Mutating a minibinder against an HTH hxlR-type domain-containing protein

The binder covered a surface of the target, an HTH hxlR-type domain-containing protein, made of helices, strands and a proline-bearing loop, with arginines scattered among aromatic and aliphatic side chains. All structures were predicted, and every verdict on binding was computed from them rather than measured.

Target sequence: MTEGLQPGRVEPGARYDVFHTDCLARDMVDHVTSRWGIWVLIALRRNDLRFYELRESIQGISEKMLAQTLRVLVEDGLVWREVEPTTPPRVTYGLSEFGRDIGEPLTELFDRITRRLAPFDTA

Starting binder, 78 residues: NEEAKKELKYYAEDHRADYYIFFDIVANYENGGDDDDDDDPFSSSRKITEEEMEEVFEYYSDLFEDYEKGYEEMLKQL

A model of the two together, with the target as the first chain:
Amino acid sequence: MTEGLQPGRVEPGARYDVFHTDCLARDMVDHVTSRWGIWVLIALRRNDLRFYELRESIQGISEKMLAQTLRVLVEDGLVWREVEPTTPPRVTYGLSEFGRDIGEPLTELFDRITRRLAPFDTA
Amino acid sequence: NEEAKKELKYYAEDHRADYYIFFDIVANYENGGDDDDDDDPFSSSRKITEEEMEEVFEYYSDLFEDYEKGYEEMLKQL
Repeated sequence: MTEGLQPGRVEPGARYDVFHTDCLARDMVDHVTSRWGIWVLIALRRNDLRFYELRESIQGISEKMLAQTLRVLVEDGLVWREVEPTTPPRVTYGLSEFGRDIGEPLTELFDRITRRLAPFDTA
Repeated sequence: NEEAKKELKYYAEDHRADYYIFFDIVANYENGGDDDDDDDPFSSSRKITEEEMEEVFEYYSDLFEDYEKGYEEMLKQL
């Protein structure tokens, strides 16, 4: 049990239990499970994307909601933002290592939901 | 020039996205950052300090100047 290296360095106790009010991870969980946050993370798992590519990929999202979602995920350290020195400059978004780690289970969640629904939708 | 027209459209979209973020930050600062609603997952009860707001103004001022320079470069392609 002492592998010494635990993903995320979780300490025992209430501060690292999502069911406790003191859980330090609550804000992050809220952001990654937010209305649009899940989809941004899943979309970026496939490729680093420009703003318009994200907007076109995520049906129903407005420019404002996408911008706000990206800001939060960048602040969380899940997404990076880079400006390429082209003419004109290009802004590109991608997943950090942490963002890839979080995006993996989110993609699995989506896949499991889709598989559950597919038999009902088959001809 | 079709490529240049597309790039102008996308660049303008990047520009608008940064304005949405900037105005949201300013609104939070002016309201004290605390009485806004808990229903918005991007709303924060975090107060932005005066020092933080100065950094925000400086950052976005430079960013918006960069956008103006980018538009100037794009005009050369149209």

The binder's first helix made most of the contacts, helped by a loop and the second helix. Each candidate was made from, and compared with, the incumbent, the best design so far.

Candidate 1 was E7Y/A17M, in the first helix. E7 had formed salt bridges with target R50 and R90, and A17 had rested on target F51. This variant was predicted to bind far more loosely. It found no reliable pose, so lost charge pairing and crowding near F51 were only possible explanations.

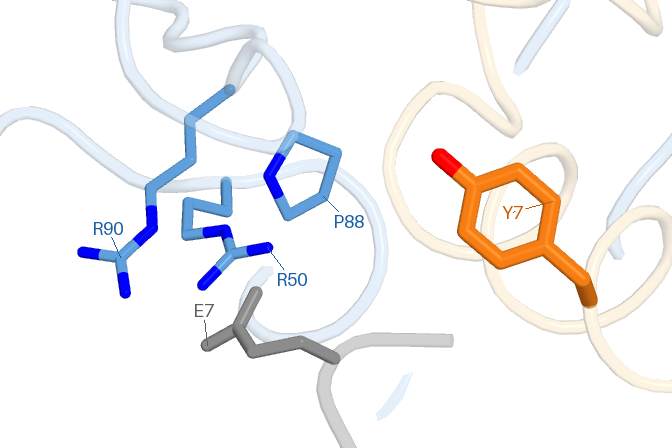
E7Y laid onto the incumbent's pose near target R50, P88 and R90, with the old side chain gray, the new one orange and target residues blue. Each close-up shows one of several predicted models, with close polar atoms joined by dashes; the description keeps to bonds found in a majority of the models.

Candidate 2, G70F/E73Q, altered the second helix, where G70 had no steady contact and E73 grazed target T87. Predicted binding worsened. Q73 still grazed T87, while F70 settled against target P88 and binder M74 left it, suggesting that the ring merely displaced an existing contact.

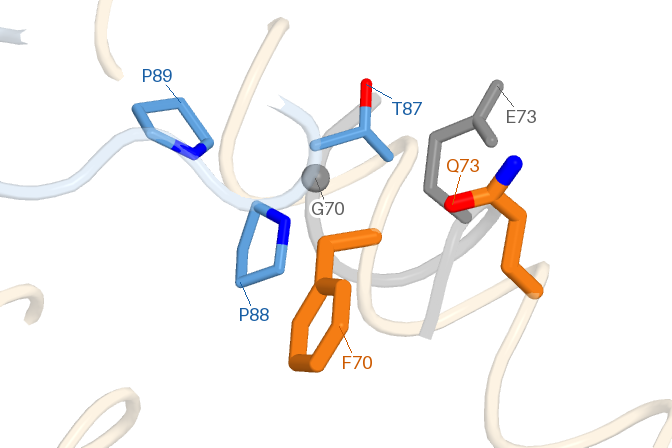
G70F/E73Q beside target T87, P88 and P89.

Candidate 3, D14L/I21W, replaced first-helix residues that lay against target V91 and against A67 and R71, respectively. The computed effect on binding was a large reduction. No dependable pose emerged; either losing the carboxylate or adding the bulky indole could have been responsible.

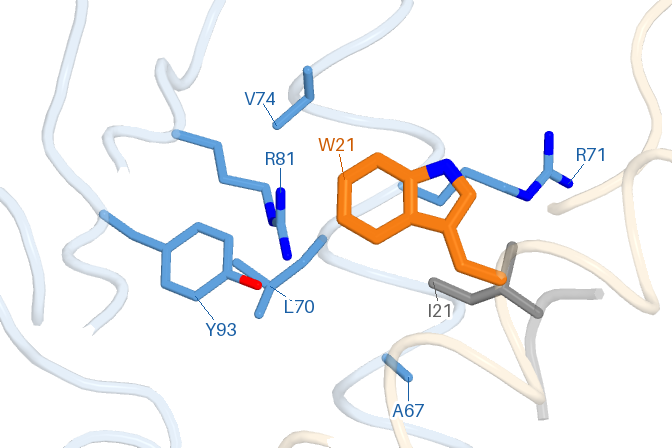
I21W among target A67, L70, R71, V74, R81 and Y93.

Candidate 4 was E13L/R16K. E13 had touched target F51 and Y52, paired with R55 and sat near the like-charged E63, which binder R16 bridged. The binding prediction moved downward. K16 kept that bridge, but L13 only brushed F51, Y52 and E63, perhaps too little packing to repay the lost R55 pairing.

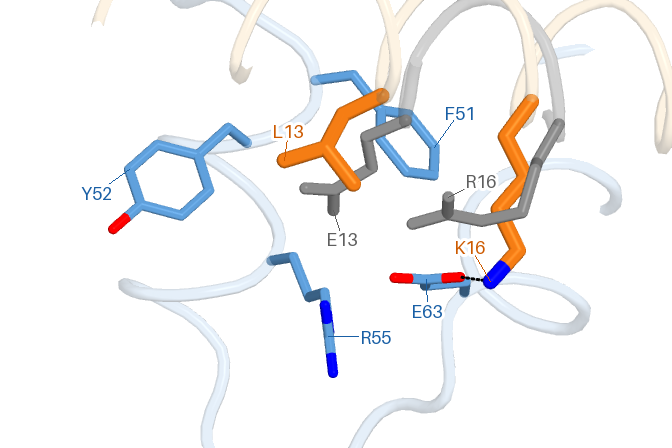
E13L/R16K with target F51, Y52, R55 and E63.

Candidate 5, D18E/M74Q, changed both helices. D18 had paired with target R81, and M74 had leaned on target P88. Modelled in complex, the variant seemed a stronger binder and became the incumbent. Both contacts survived, Q74 hydrogen-bonded to the target T87 backbone, and binder D14 gained bonds to target R50 and the V91 backbone. These polar additions probably helped, though neither mutation could be credited alone.

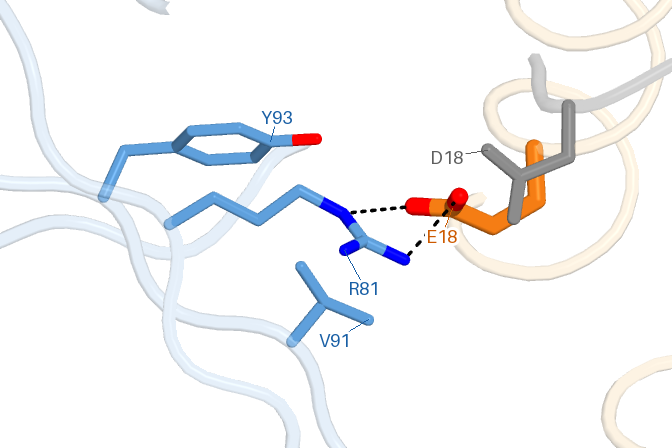
D18E with target R81, V91 and Y93.

Candidate 6, Y10N/A17G, shrank first-helix residues resting on target Y52 and F51, respectively. It outperformed the incumbent in the prediction and replaced it. N10 added a hydrogen bond to Y52, G17 only skimmed target F51 and A67, and binder D14 switched its backbone partner from target V91 to Y52. Smaller residues may have let the helix seat better.

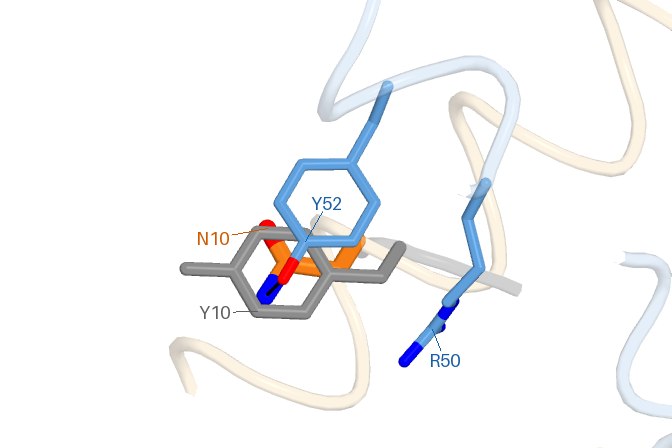
Y10N near target R50 and Y52.

Candidate 7 was E18A/Q74N. E18 had engaged target R81, V91 and Y93, and Q74 target T87 and P88. The variant was expected to bind more loosely. A18 scarcely reached R81, and N74 kept the T87 bond without the P88 packing. Both side chains were plausibly too short, and alanine also lacked the charge.

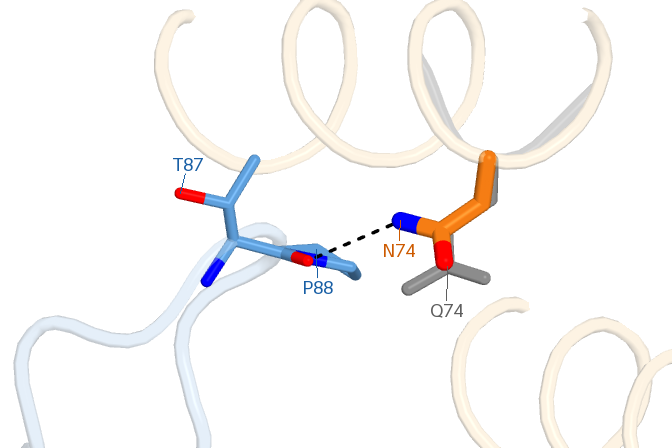
Q74N beside target T87 and P88.

Candidate 8 was D40N/D66L. Loop residue D40 had grazed target Q68, and second-helix D66 had lain against target P89. Predicted binding held about level, and the incumbent stayed. N40 still grazed Q68. L66 covered target P85 and P89, a gain possibly offset as binder Y67 lost target P88 and binder Q74 its T87 bond.

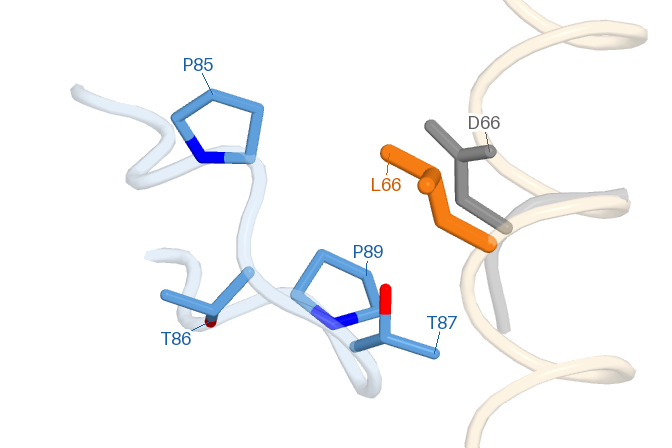
D66L with target P85, T86, T87 and P89.

Candidate 9, E13I/D66I, replaced the acid beside target Y52, R55 and E63 and the one on target P89. The computed effect was an improvement, and both mutations were carried forward. I13 lay against target F51 and Y52, I66 kept P89, and binder Y11 and Y67 hydrogen-bonded to the target backbone at P89 and V91, though binder N10 lost its hydrogen bond. Isoleucine may have fitted the aromatic patch better than leucine had, while also removing repulsion from E63, but its share was not isolated.

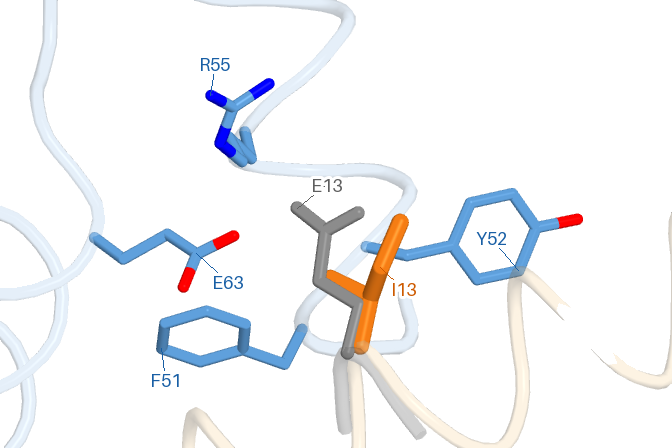
E13I with target F51, Y52, R55 and E63.

Candidate 10 was Y11L/E18D. Y11 had touched target P88 and bonded to the P89 backbone; E18 had held target R81, V91 and Y93. The predicted direction was downward. L11 retained only P88 and D18 only R81, suggesting that the hydroxyl, glutamate's reach, or both had mattered.

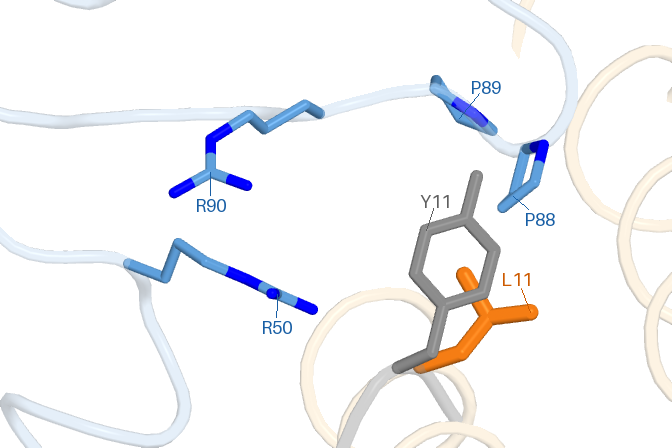
Y11L near target R50, P88, P89 and R90.

Candidate 11, L63M/Q74A, changed second-helix residues lying on target V91 and P88, respectively. As modelled, it seemed a much weaker binder. M63 only brushed target R81 and V91, A74 had no lasting contact, and binder Y11 and Y67 lost their bonds to the target backbone. The original packing may have supported those bonds.

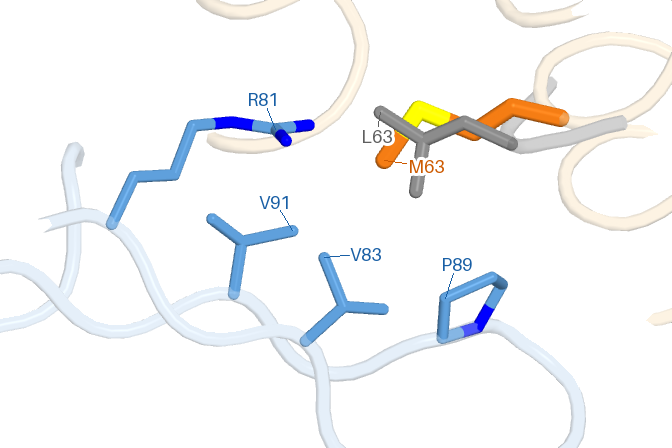
L63M with target R81, V83, P89 and V91.

Candidate 12 was E18T/Y20S. E18 had contacted target R81, V91 and Y93, while Y20 lay across target E63 and K64. It performed worse than the incumbent in the model. T18 hardly reached Y93, and S20 only skimmed target E63 and A67, so the lost salt bridge and packing were likely causes.

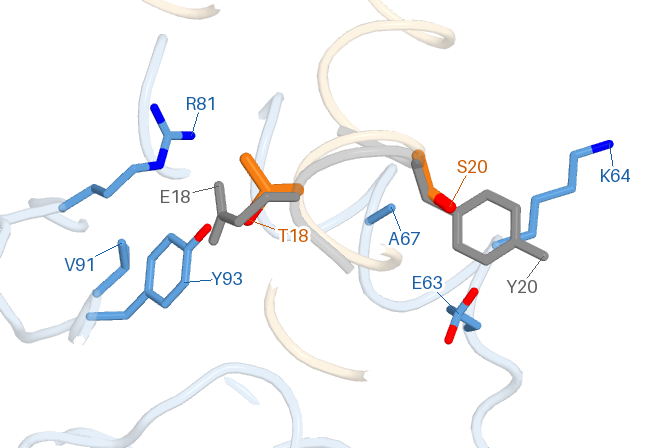
E18T/Y20S with target E63, K64, A67, R81, V91 and Y93.

Candidate 13 was I13S/Y20I. I13 had covered target F51 and Y52, and Y20 target E63 and K64. The variant was predicted to bind much more loosely. S13 made only glancing contacts, and I20 lay on target E63 and A67. Uncovering the aromatic patch probably contributed.

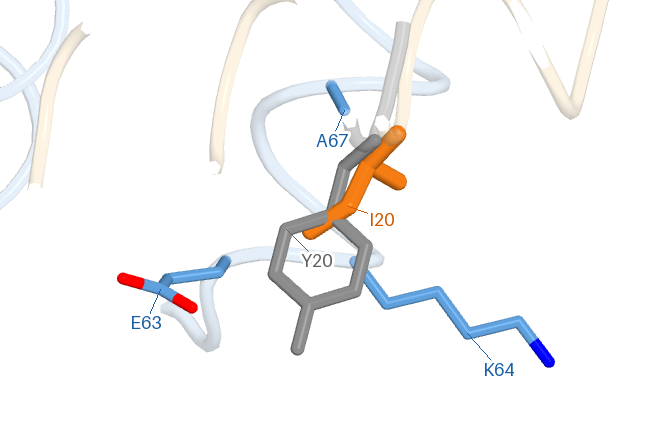
Y20I beside target E63, K64 and A67.

Candidate 14 was E7W/G17V. E7 had paired with target R50, and G17 had lightly touched target F51 and A67. Computed binding worsened sharply, with no trustworthy pose. As in candidate 1, an aromatic at binder position 7 accompanied a larger residue at 17, so crowding was plausible but could not be assigned to either.

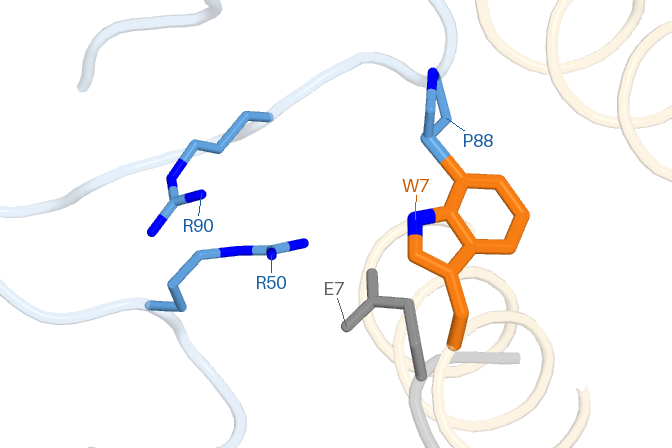
E7W near target R50, P88 and R90.

Candidate 15, D14L/D24E, changed two first-helix acids. D14 had bonded to target R50 and the Y52 backbone; D24 had touched target Q68 and paired with R71. The predicted effect was a severe reduction, and the binder could not be placed reliably. Both candidates containing D14L had ended this way, implicating it without isolating it.

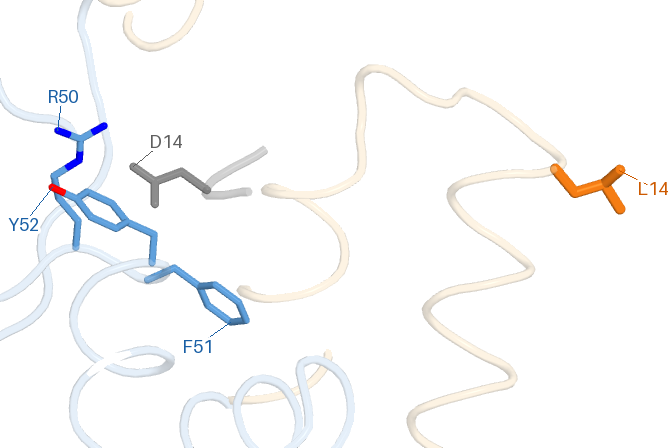
D14L laid onto the incumbent's pose near target R50, F51 and Y52.

Candidate 16 was R16M/I25K. R16 had formed a salt bridge with target E63, and I25 had leaned on target R71. The prediction pointed downward. M16 scarcely met E63, while K25 stayed against R71. The lost bridge, or a positive charge beside arginine, could have explained the decline.

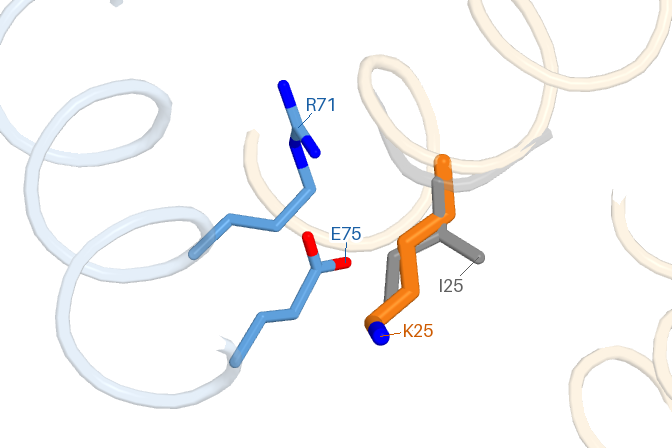
I25K beside target R71 and E75.

Candidate 17, N10Y/E18D, restored two starting residues. N10 had rested on target Y52, and E18 had engaged target R81, V91 and Y93. The modelled variant seemed a far weaker binder and had no credible pose. Contacts could not explain this, although the old residues may have fitted poorly with the intervening mutations.

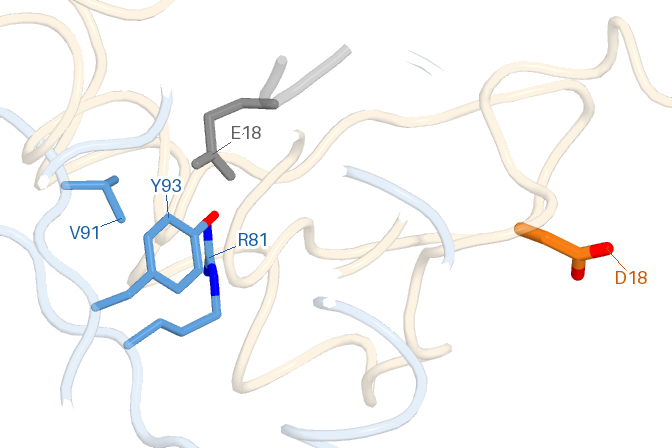
E18D laid onto the incumbent's pose near target R81, V91 and Y93.

Candidate 18, E7A/D24S, replaced the acids paired with target R50 and R71. It was computed to perform worse than the incumbent. A7 made no persistent contact, while S24 stayed on target Q68 and hydrogen-bonded to R71, apparently a poor exchange for the salt bridges.

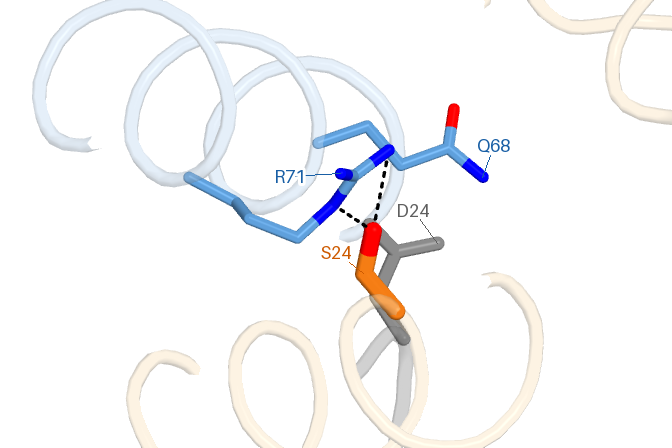
D24S with target Q68 and R71.

Candidate 19 was Y20L/Y59E. Y20 had covered target E63 and K64, and second-helix Y59 had packed against and hydrogen-bonded to target R81. Looser binding was predicted. L20 kept only E63, and E59 formed a salt bridge with R81, which seemingly did not make up for the lost tyrosine contacts.

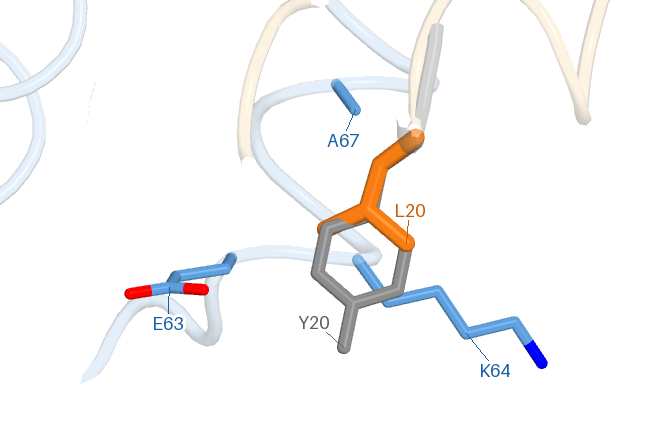
Y20L beside target E63, K64 and A67.

The best design overall was candidate 9, carrying Y10N/E13I/A17G/D18E/D66I/M74Q. It was predicted to bind far better than the starting design, with a confidently modelled interface.

Final sequence: NEEAKKELKNYAIDHRGEYYIFFDIVANYENGGDDDDDDDPFSSSRKITEEEMEEVFEYYSDLFEIYEKGYEEQLKQL

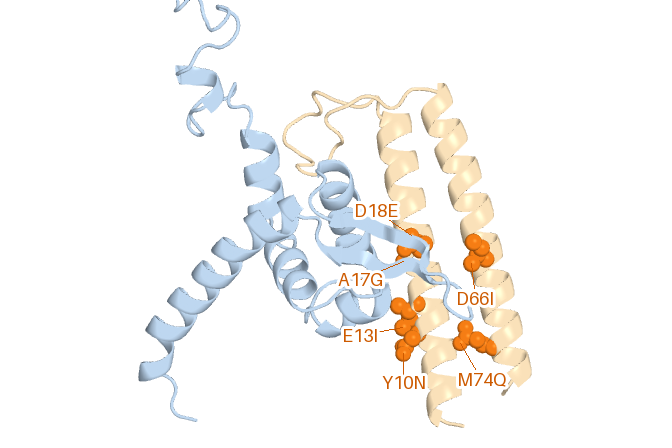
The final complex, with the target pale blue, the binder pale orange and side chains that differ from the start as orange spheres.

The predictions favored acids facing the target's arginines: binder E7 and D14 at R50, D24 at R71, and E18 at R81, where glutamate also reached V91 and Y93. Binder R16 complemented target E63. They also favored aliphatic packing, with binder I13 on target F51 and Y52, I21 on A67 and L70, I25 on R71, L63 on V91 and I66 on P89. Binder tyrosines supplied rings and hydroxyls: Y11 and Y67 bonded to the target backbone, Y59 held R81, and Y20 covered E63 and K64. Binder Q74 reached target P88, and loop residue F42, never mutated, lay on target S34, Q68 and V72.

Because mutations came in pairs, preferences at single positions remained inferences. With that caution, the predictions favored keeping binder positions 10 and 17 small, and avoiding aromatics at 7, leucine at 14, tryptophan at 21, lysine at 25 and shortened side chains at 11, 13, 18, 20 and 74.